A tyrosine on a helix, with lysines, acidic side chains and small hydrophobic patches nearby, marks this site on an insertion element IS402-like domain-containing protein from Burkholderiaceae. The binder is a nanobody, numbered sequentially along its chain. All structures and outcomes here are computed, and none is measured.

Target sequence: MLQIPLTDADWARVQSLFPVVSSGRGRPRRSDREILNAILWVQQTKEKWHRLPATFPPQQTCYLRYMAWKKTGVLDQVNERLPLCDHELSTC

Starting nanobody: ELQLVESGGGLVQAGGSLTVSCAASGFSVDFFTTGWSRQAPGKERELVAGIRLSDSTKYADTVKGRFTISRDNAKNTLYLQMNSLKPEDTAMYYCARLISLSTTGAKALYWGQGTQVTVSG

The two are predicted to dock like this:
């Protein structure tokens, strides 16, 4: 089971999927990390988006980002990098 | 607790069609790569079809154009529509939560008990 919020080690495994925009339009990398933490929290707890704790970014922001990252394949890559460790570690 | 329950298998004539279903519980089919594998007697299990969160799909070359994977997120159910069935499609069909679609022998984290599809002729 993943720790939520992600550890620095787990974040490092997916960090390249969330590049900083170099032209001064870059959002803080922590913002993408915190949104991902919220998405993973919803996934693990199976709670509704409106139940998202106040320690996470606003629910509308997280939900819209979830839909965008789902459509573009970013979440597919996150799932390939993170869930493998739980299953592979239990078998390794 | 993760469960994958396949249904809809049976006996069908060559050239016929069949849809198999997979009811998932313990995870959401729209959060993970899922798919169908099959195993014929004496053979290794092989990926038949997979679908990602992005809805991108992959099919084994032997089934392209004949099989269609889909999912219903509201029912948390995965489907495989099989058309133009051939005797070589005879196998136990397994629904699976997959690690990825990028490998030729897709590695599953979980799979169900399977549903038998038998194509006569």
């Amino acid at each position: 089971m993943l720790q939520i919020p992600l550890t620095d080690a787990d974040w490092a495994r997916v960090q390249s999927l969330f590049p900083v925009v170099s032209s001064g339009r870059g959002r803080p990398r922590r913002s993408d990390r915190e949104i991902l933490n919220a998405i993973l929290w919803v996934q693990q707890t199976k709670e509704k988006w409106h139940r998202l704790p106040a320690t996470f970014p606003p629910q509308q922001t997280c939900y819209l980002r979830y839909m965008a990252w789902k459509k573009t394949g970013v979440l597919d890559q996150v799932n390939e990098r993170l869930p493998l460790c739980d299953h592979e570690l239990s078998t390794c | 607790e993760l469960q994958l329950v396949e249904s809809g298998g049976g006996l069908v004539q060559a050239g016929g069609s069949l849809t198999v279903s997979c009811a998932a519980s313990g995870f959401s089919v729209d959060f993970f790569t899922t798919g169908w594998s099959r195993q014929a007697p004496g053979k290794e299990r092989e990926l038949v079809a997979g679908i990602r969160l992005s809805d991108s799909t992959k099919y084994a070359d032997t089934v392209k154009g004949r099989f269609t994977i889909s999912r219903d997120n509201a029912k948390n159910t995965l489907y495989l529509q099989m058309n133009s069935l051939k005797p070589e499609d005879t196998a136990m069909y397994y629904c699976a939560r997959l690690i990825s679609l990028s490998t030729t022998g897709a590695k599953a984290l979980y799979w169900g008990q399977g549903t038998q599809v038998t194509v006569s002729g």

At the start, CDR1 meets the target's Gln43, Tyr66 and Lys70, CDR2 lies against its Leu75 and Asp76, and CDR3 reaches its Glu80 and Leu84. Each design makes substitutions in the best nanobody so far, called the reference, and is compared with it.

The first design changes Asp30 to Phe and Leu53 to Arg. Asp30, in CDR1, forms a salt bridge with target Lys70; Leu53, in CDR2, rests on target Leu75 and hydrogen-bonds to Asp76 through the backbone. This is a poorer predicted binder, with no reliable pose. Either the lost charge pair or the added positive charge could be responsible.

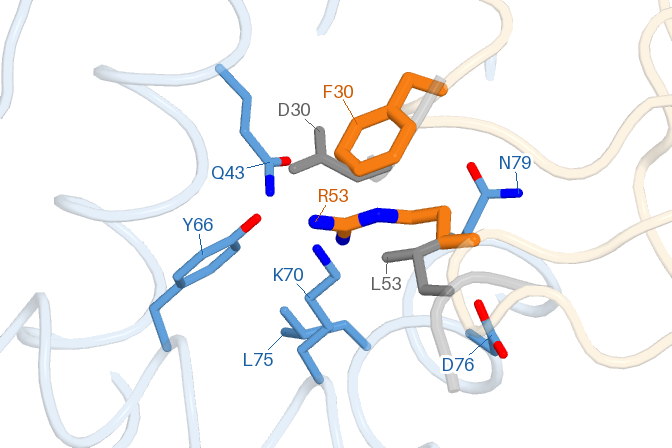
Asp30 to Phe and Leu53 to Arg near target Tyr66, Lys70 and Leu75, with old side chains gray, new ones orange and target residues blue. Only one of the repeated predictions is pictured each time, with dashes for its possible hydrogen bonds; only those that persist from model to model count as bonds in the text.

In CDR3, Arg97 to Phe is paired with Ser100 to Gln. Arg97 has no stable target contact, while Ser100 lies against target Glu80. Computed binding goes down, and the start remains the reference. The nanobody cannot be placed with confidence, and the two effects cannot be separated.

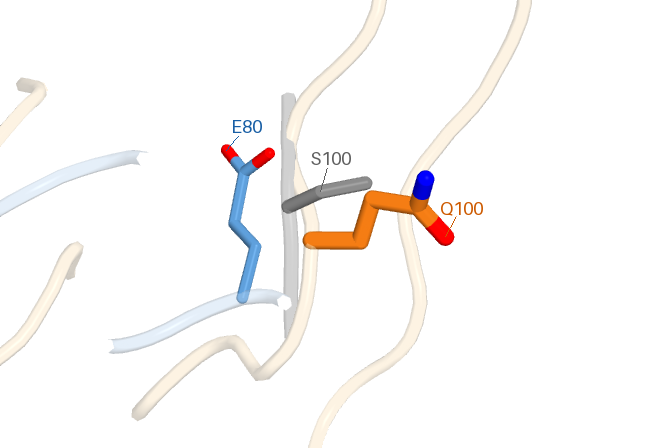
Ser100 to Gln beside target Glu80, with the variant laid onto the reference pose.

Leu53 to Met alters only the side chain resting on target Leu75. It is predicted to improve binding and is carried forward. Met53 keeps the backbone hydrogen bond and spreads across target Lys70, Leu75 and Asp76, probably because a longer, unbranched chain can follow more of this surface.

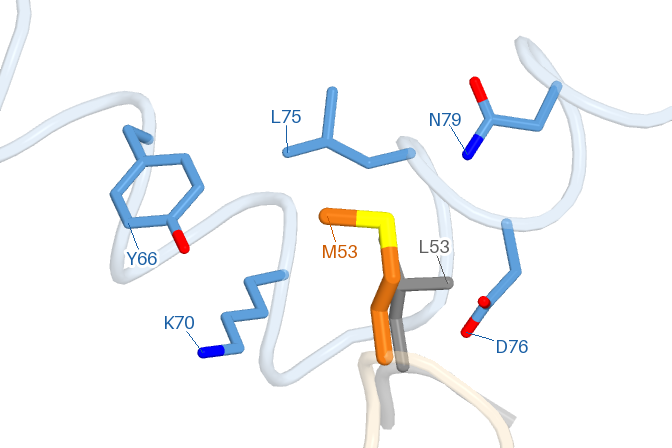
Leu53 to Met among target Lys70, Leu75 and Asp76.

Phe32 to Glu replaces a CDR1 ring that leans on target Gln43. The design comes out far behind in the prediction and has no dependable pose. A carboxylate may be costly here if it sheds water without finding a partner.

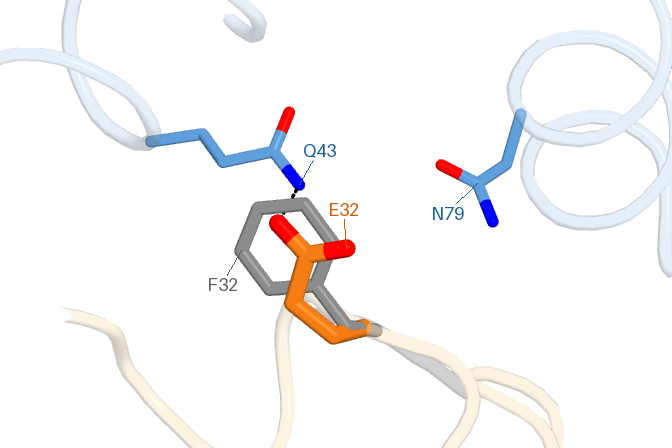
Phe32 to Glu near target Gln43 and Asn79.

Next come Phe32 to Ser and Arg52 to Ile, replacing the ring on target Gln43 and a CDR2 side chain lying against target Asp76. Computed binding is about level, so neither is kept. The pose shifts: Ser32 grazes target Asn79, and Ile52 still meets Asp76. Binder Phe31 trades target Val42 for Ile39 and loses its backbone bond to Asn79. A ring at 32 seems dispensable, at least in this pairing.

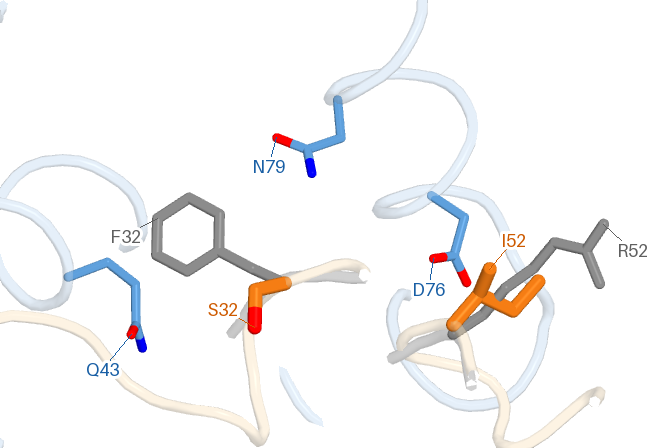
Phe32 to Ser and Arg52 to Ile with target Gln43, Asp76 and Asn79.

Lys107 to Arg changes a CDR3 residue with no lasting target contact. It is predicted to be harmless but is not adopted. Arg107 also finds no steady partner, although binder Asp30 gains a hydrogen bond to target Tyr66.

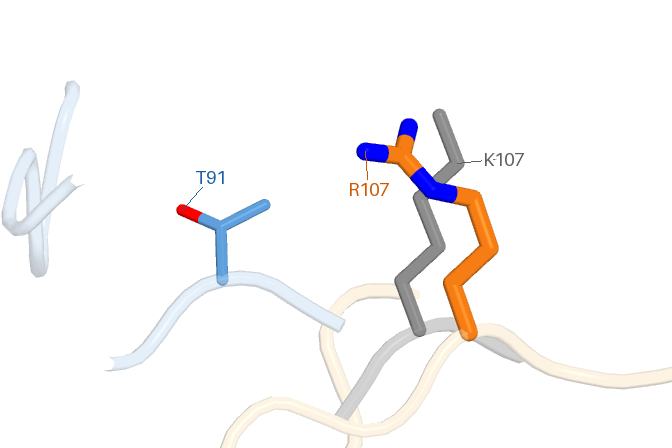
Lys107 to Arg with target Thr91.

Phe31 to Leu and Phe32 to Asn remove adjacent CDR1 rings. Phe31 covers target Val42, Gln43 and Tyr66, with backbone hydrogen bonds to Gln43 and Asn79, and Phe32 also touches Gln43. The result is a much poorer predicted binder, lacking a reliable pose. Too much packing may be lost, but neither substitution can be blamed alone.

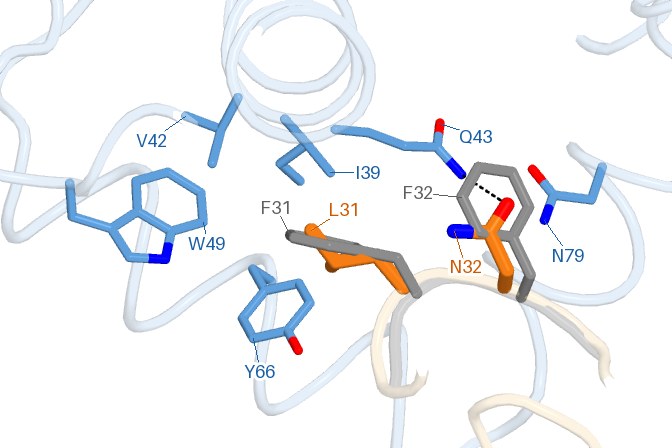
Phe31 to Leu and Phe32 to Asn near target Val42, Gln43 and Tyr66.

Another design combines Asp30 to Glu with Phe31 to Met. In the reference, Asp30 only brushes target Tyr66 and Lys70, while Phe31 sits on Val42, Gln43 and Tyr66. The pair comes out ahead in the prediction and enters the reference. Both new residues keep the same partners, so the contacts do not explain the gain.

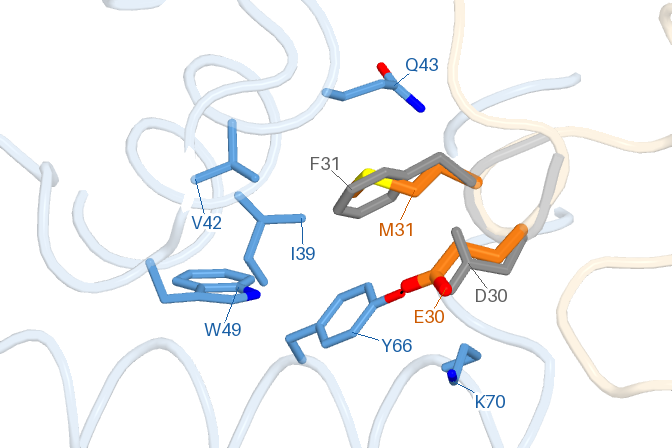
Asp30 to Glu and Phe31 to Met with target Val42, Gln43, Tyr66 and Lys70.

Met53 to Arg puts a charge on the side chain spanning target Lys70, Leu75 and Asp76. Computed binding drops sharply, and no trustworthy pose emerges. Despite the nearby aspartate, this spot seems to suit a nonpolar group, perhaps because Leu75 offers a charge nothing and Lys70 repels it.

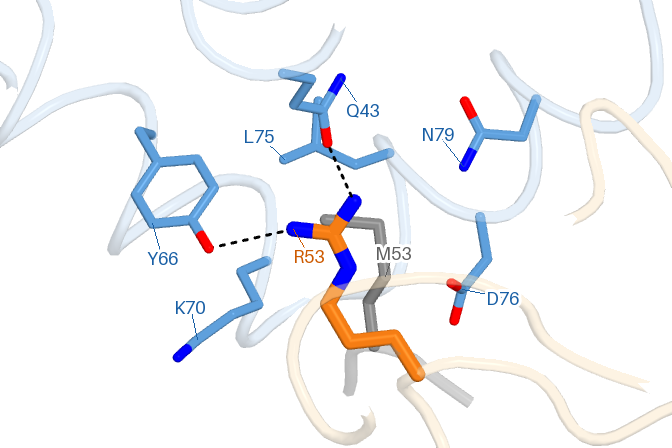
Met53 to Arg among target Lys70, Leu75 and Asp76.

Phe32 to His offers target Gln43 a smaller, more polar ring. Predicted binding hardly moves, and Phe32 stays. His32 preserves the contact, which may be enough, though binder Met53 loses its packing against target Asp76.

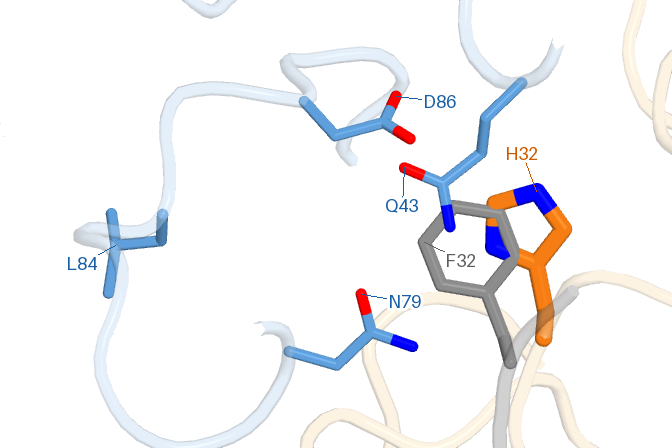
Phe32 to His near target Gln43 and Asn79.

Phe27 to Trp enlarges a CDR1 residue that just grazes target Lys46. The substitution is predicted to be harmful and is dropped. Trp27 makes the same faint contact, leaving the cause unclear; the larger ring might disturb its own loop.

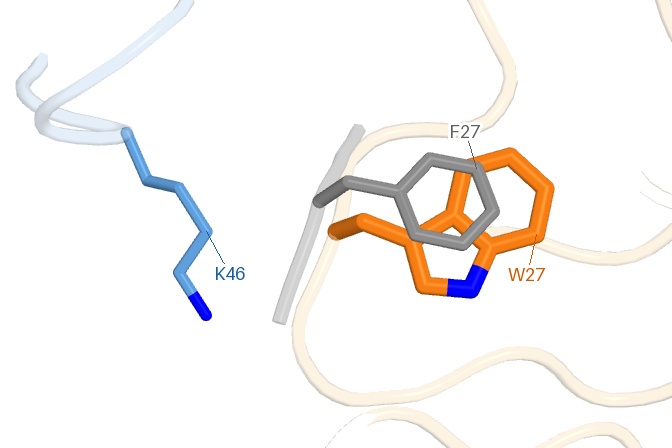
Phe27 to Trp beside target Lys46.

Ser28 to Thr adds a methyl group to the next residue, also in light contact with target Lys46. Computed binding goes up, and Thr28 is retained. Its own contact stays slight, while binder Arg97 gains a hydrogen bond to the backbone of target Leu84. The benefit may be indirect, through loop shape.

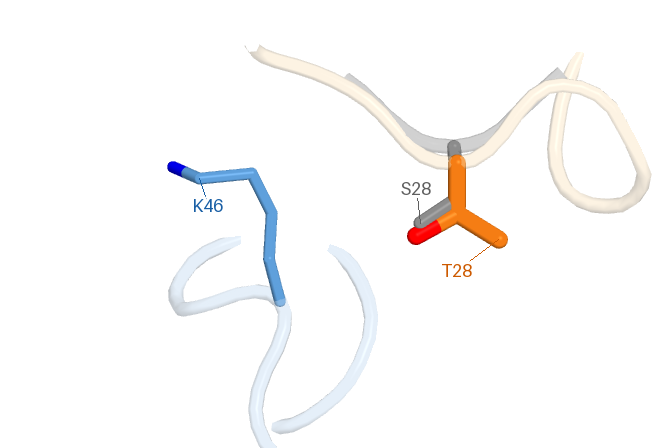
Ser28 to Thr beside target Lys46.

Ser56 to Glu adds a negative charge at a CDR2 position with no steady target partner. This is a better predicted binder and becomes the reference. Glu56 has no steady partner either, but binder Arg52 now forms salt bridges with target Asp76 and Glu80, while binder Ser54 loses a hydrogen bond to Asp76. The glutamate may help orient the arginine.

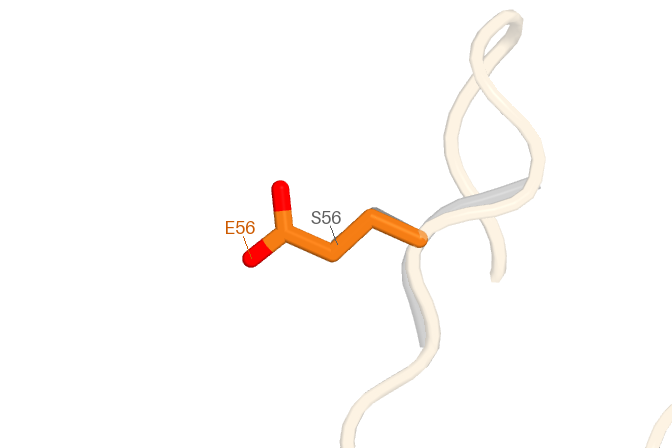
Ser56 to Glu, with no target residue close enough to draw.

Leu109 to Ile moves the branch point of a CDR3 side chain resting on target Cys85. The prediction is essentially a tie, so Leu109 stays. Ile109 meets target Leu89 instead, perhaps offsetting the hydrogen bonds lost from binder Glu30 to target Tyr66 and from binder Tyr110 to the backbone of target Asp86.

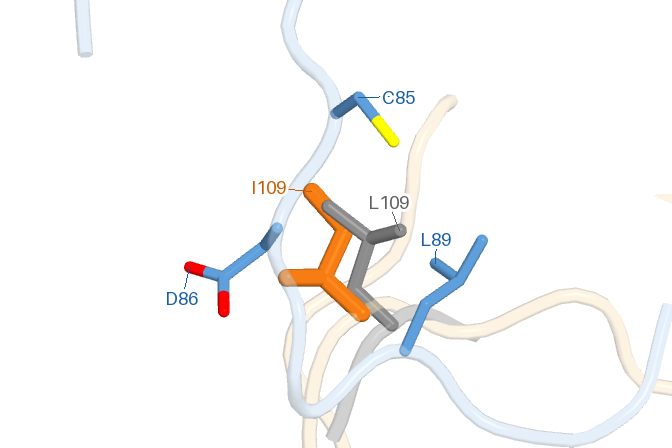
Leu109 to Ile with target Cys85, Asp86 and Leu89.

Met31 to Phe restores the ring at the position covering target Val42, Gln43 and Tyr66, leaving Glu30 in place. It is predicted to impair binding severely. Phe31 loses Val42 and the backbone bond to Gln43. Binder Arg97 and Tyr110 lose their bonds to the target backbone, although Arg97 gains a salt bridge with target Glu88. This isolates the value of Met31 in the current reference, where its flexibility probably helps both loops settle.

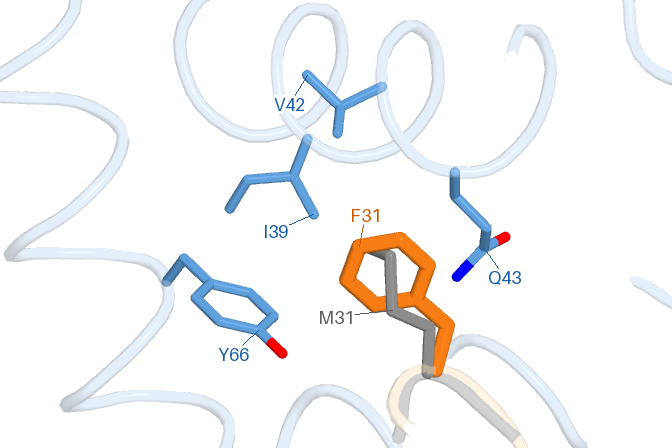
Met31 to Phe among target Ile39, Val42, Gln43 and Tyr66.

Arg52 to Tyr replaces the residue bridging target Asp76 and Glu80. The design falls far behind in the prediction. Tyr52 still touches Asp76 but cannot form either salt bridge. That loss is the likely cause, and Ile52 may have been tolerated earlier because those bridges had not formed.

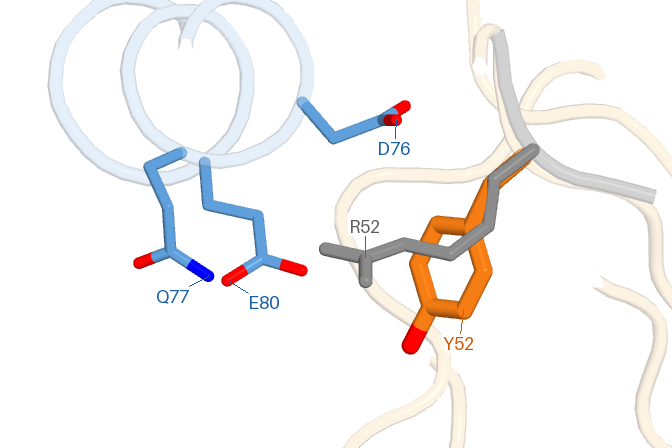
Arg52 to Tyr near target Asp76, Gln77 and Glu80.

Met53 to Ile brings a branched side chain to the contact with target Lys70, Leu75 and Asp76. Computed binding goes down steeply. Ile53 keeps those partners, but binder Glu30, Arg52 and Arg97 each lose a polar interaction, and framework Arg71 comes close to the like charge of target Lys70. The shorter, stiffer side chain may seat the whole nanobody differently.

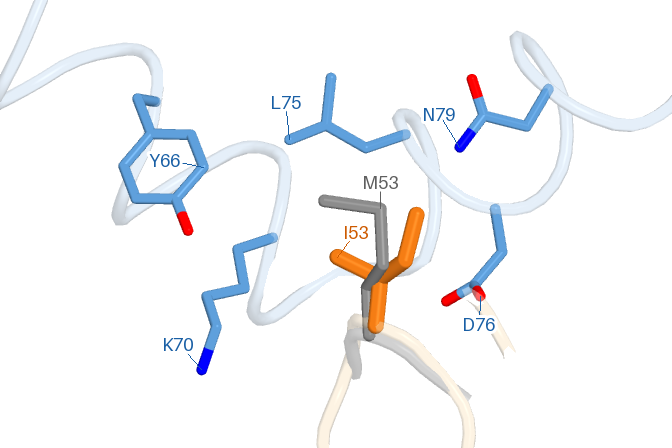
Met53 to Ile among target Lys70, Leu75 and Asp76.

Phe32 to Tyr adds a hydroxyl to the ring on target Gln43. Predicted binding is about the same, and the reference stands. Tyr32 keeps that contact, while binder Arg97 and Tyr110 lose polar links to target Leu84 and Asp86, suggesting that those links are not decisive.

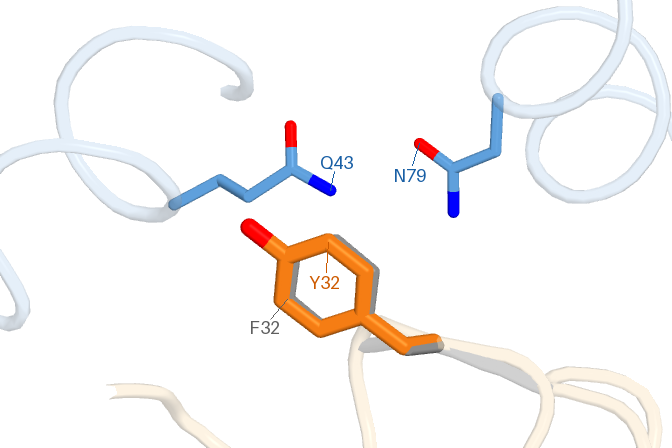
Phe32 to Tyr near target Gln43 and Asn79.

The best design overall carries Ser28 to Thr, Asp30 to Glu, Phe31 to Met, Leu53 to Met and Ser56 to Glu. It is a far better predicted binder than the start, and its interface is modelled with confidence.

Final sequence: ELQLVESGGGLVQAGGSLTVSCAASGFTVEMFTTGWSRQAPGKERELVAGIRMSDETKYADTVKGRFTISRDNAKNTLYLQMNSLKPEDTAMYYCARLISLSTTGAKALYWGQGTQVTVSG

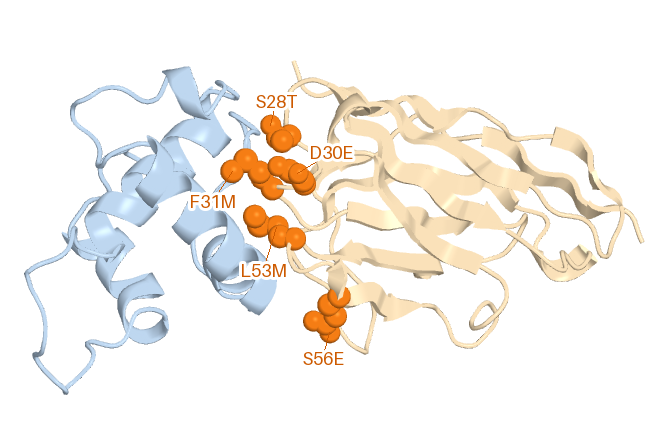
The final complex, with the target pale blue, the binder pale orange and side chains that differ from the start as orange spheres.

Against this target, the predictions favor flexible, unbranched, nonpolar side chains at two binder positions: Met31 on target Val42, Gln43 and Tyr66, and Met53 on target Lys70, Leu75 and Asp76, each supported by backbone hydrogen bonding. They also favor a positive Arg52 facing target Asp76 and Glu80, with Glu56 and Thr28 apparently helping indirectly. Binder Glu30 hydrogen-bonds to target Tyr66, though its separate contribution is untested, and CDR3 adds more adaptable contacts along the target loop from Leu84 to Asp86. Binder position 32 accepts Phe, His or Tyr.

The predictions disfavor Arg or Ile at binder position 53, a return to Phe at 31, Glu at 32, Tyr in place of the salt-bridged Arg52, and Trp at 27.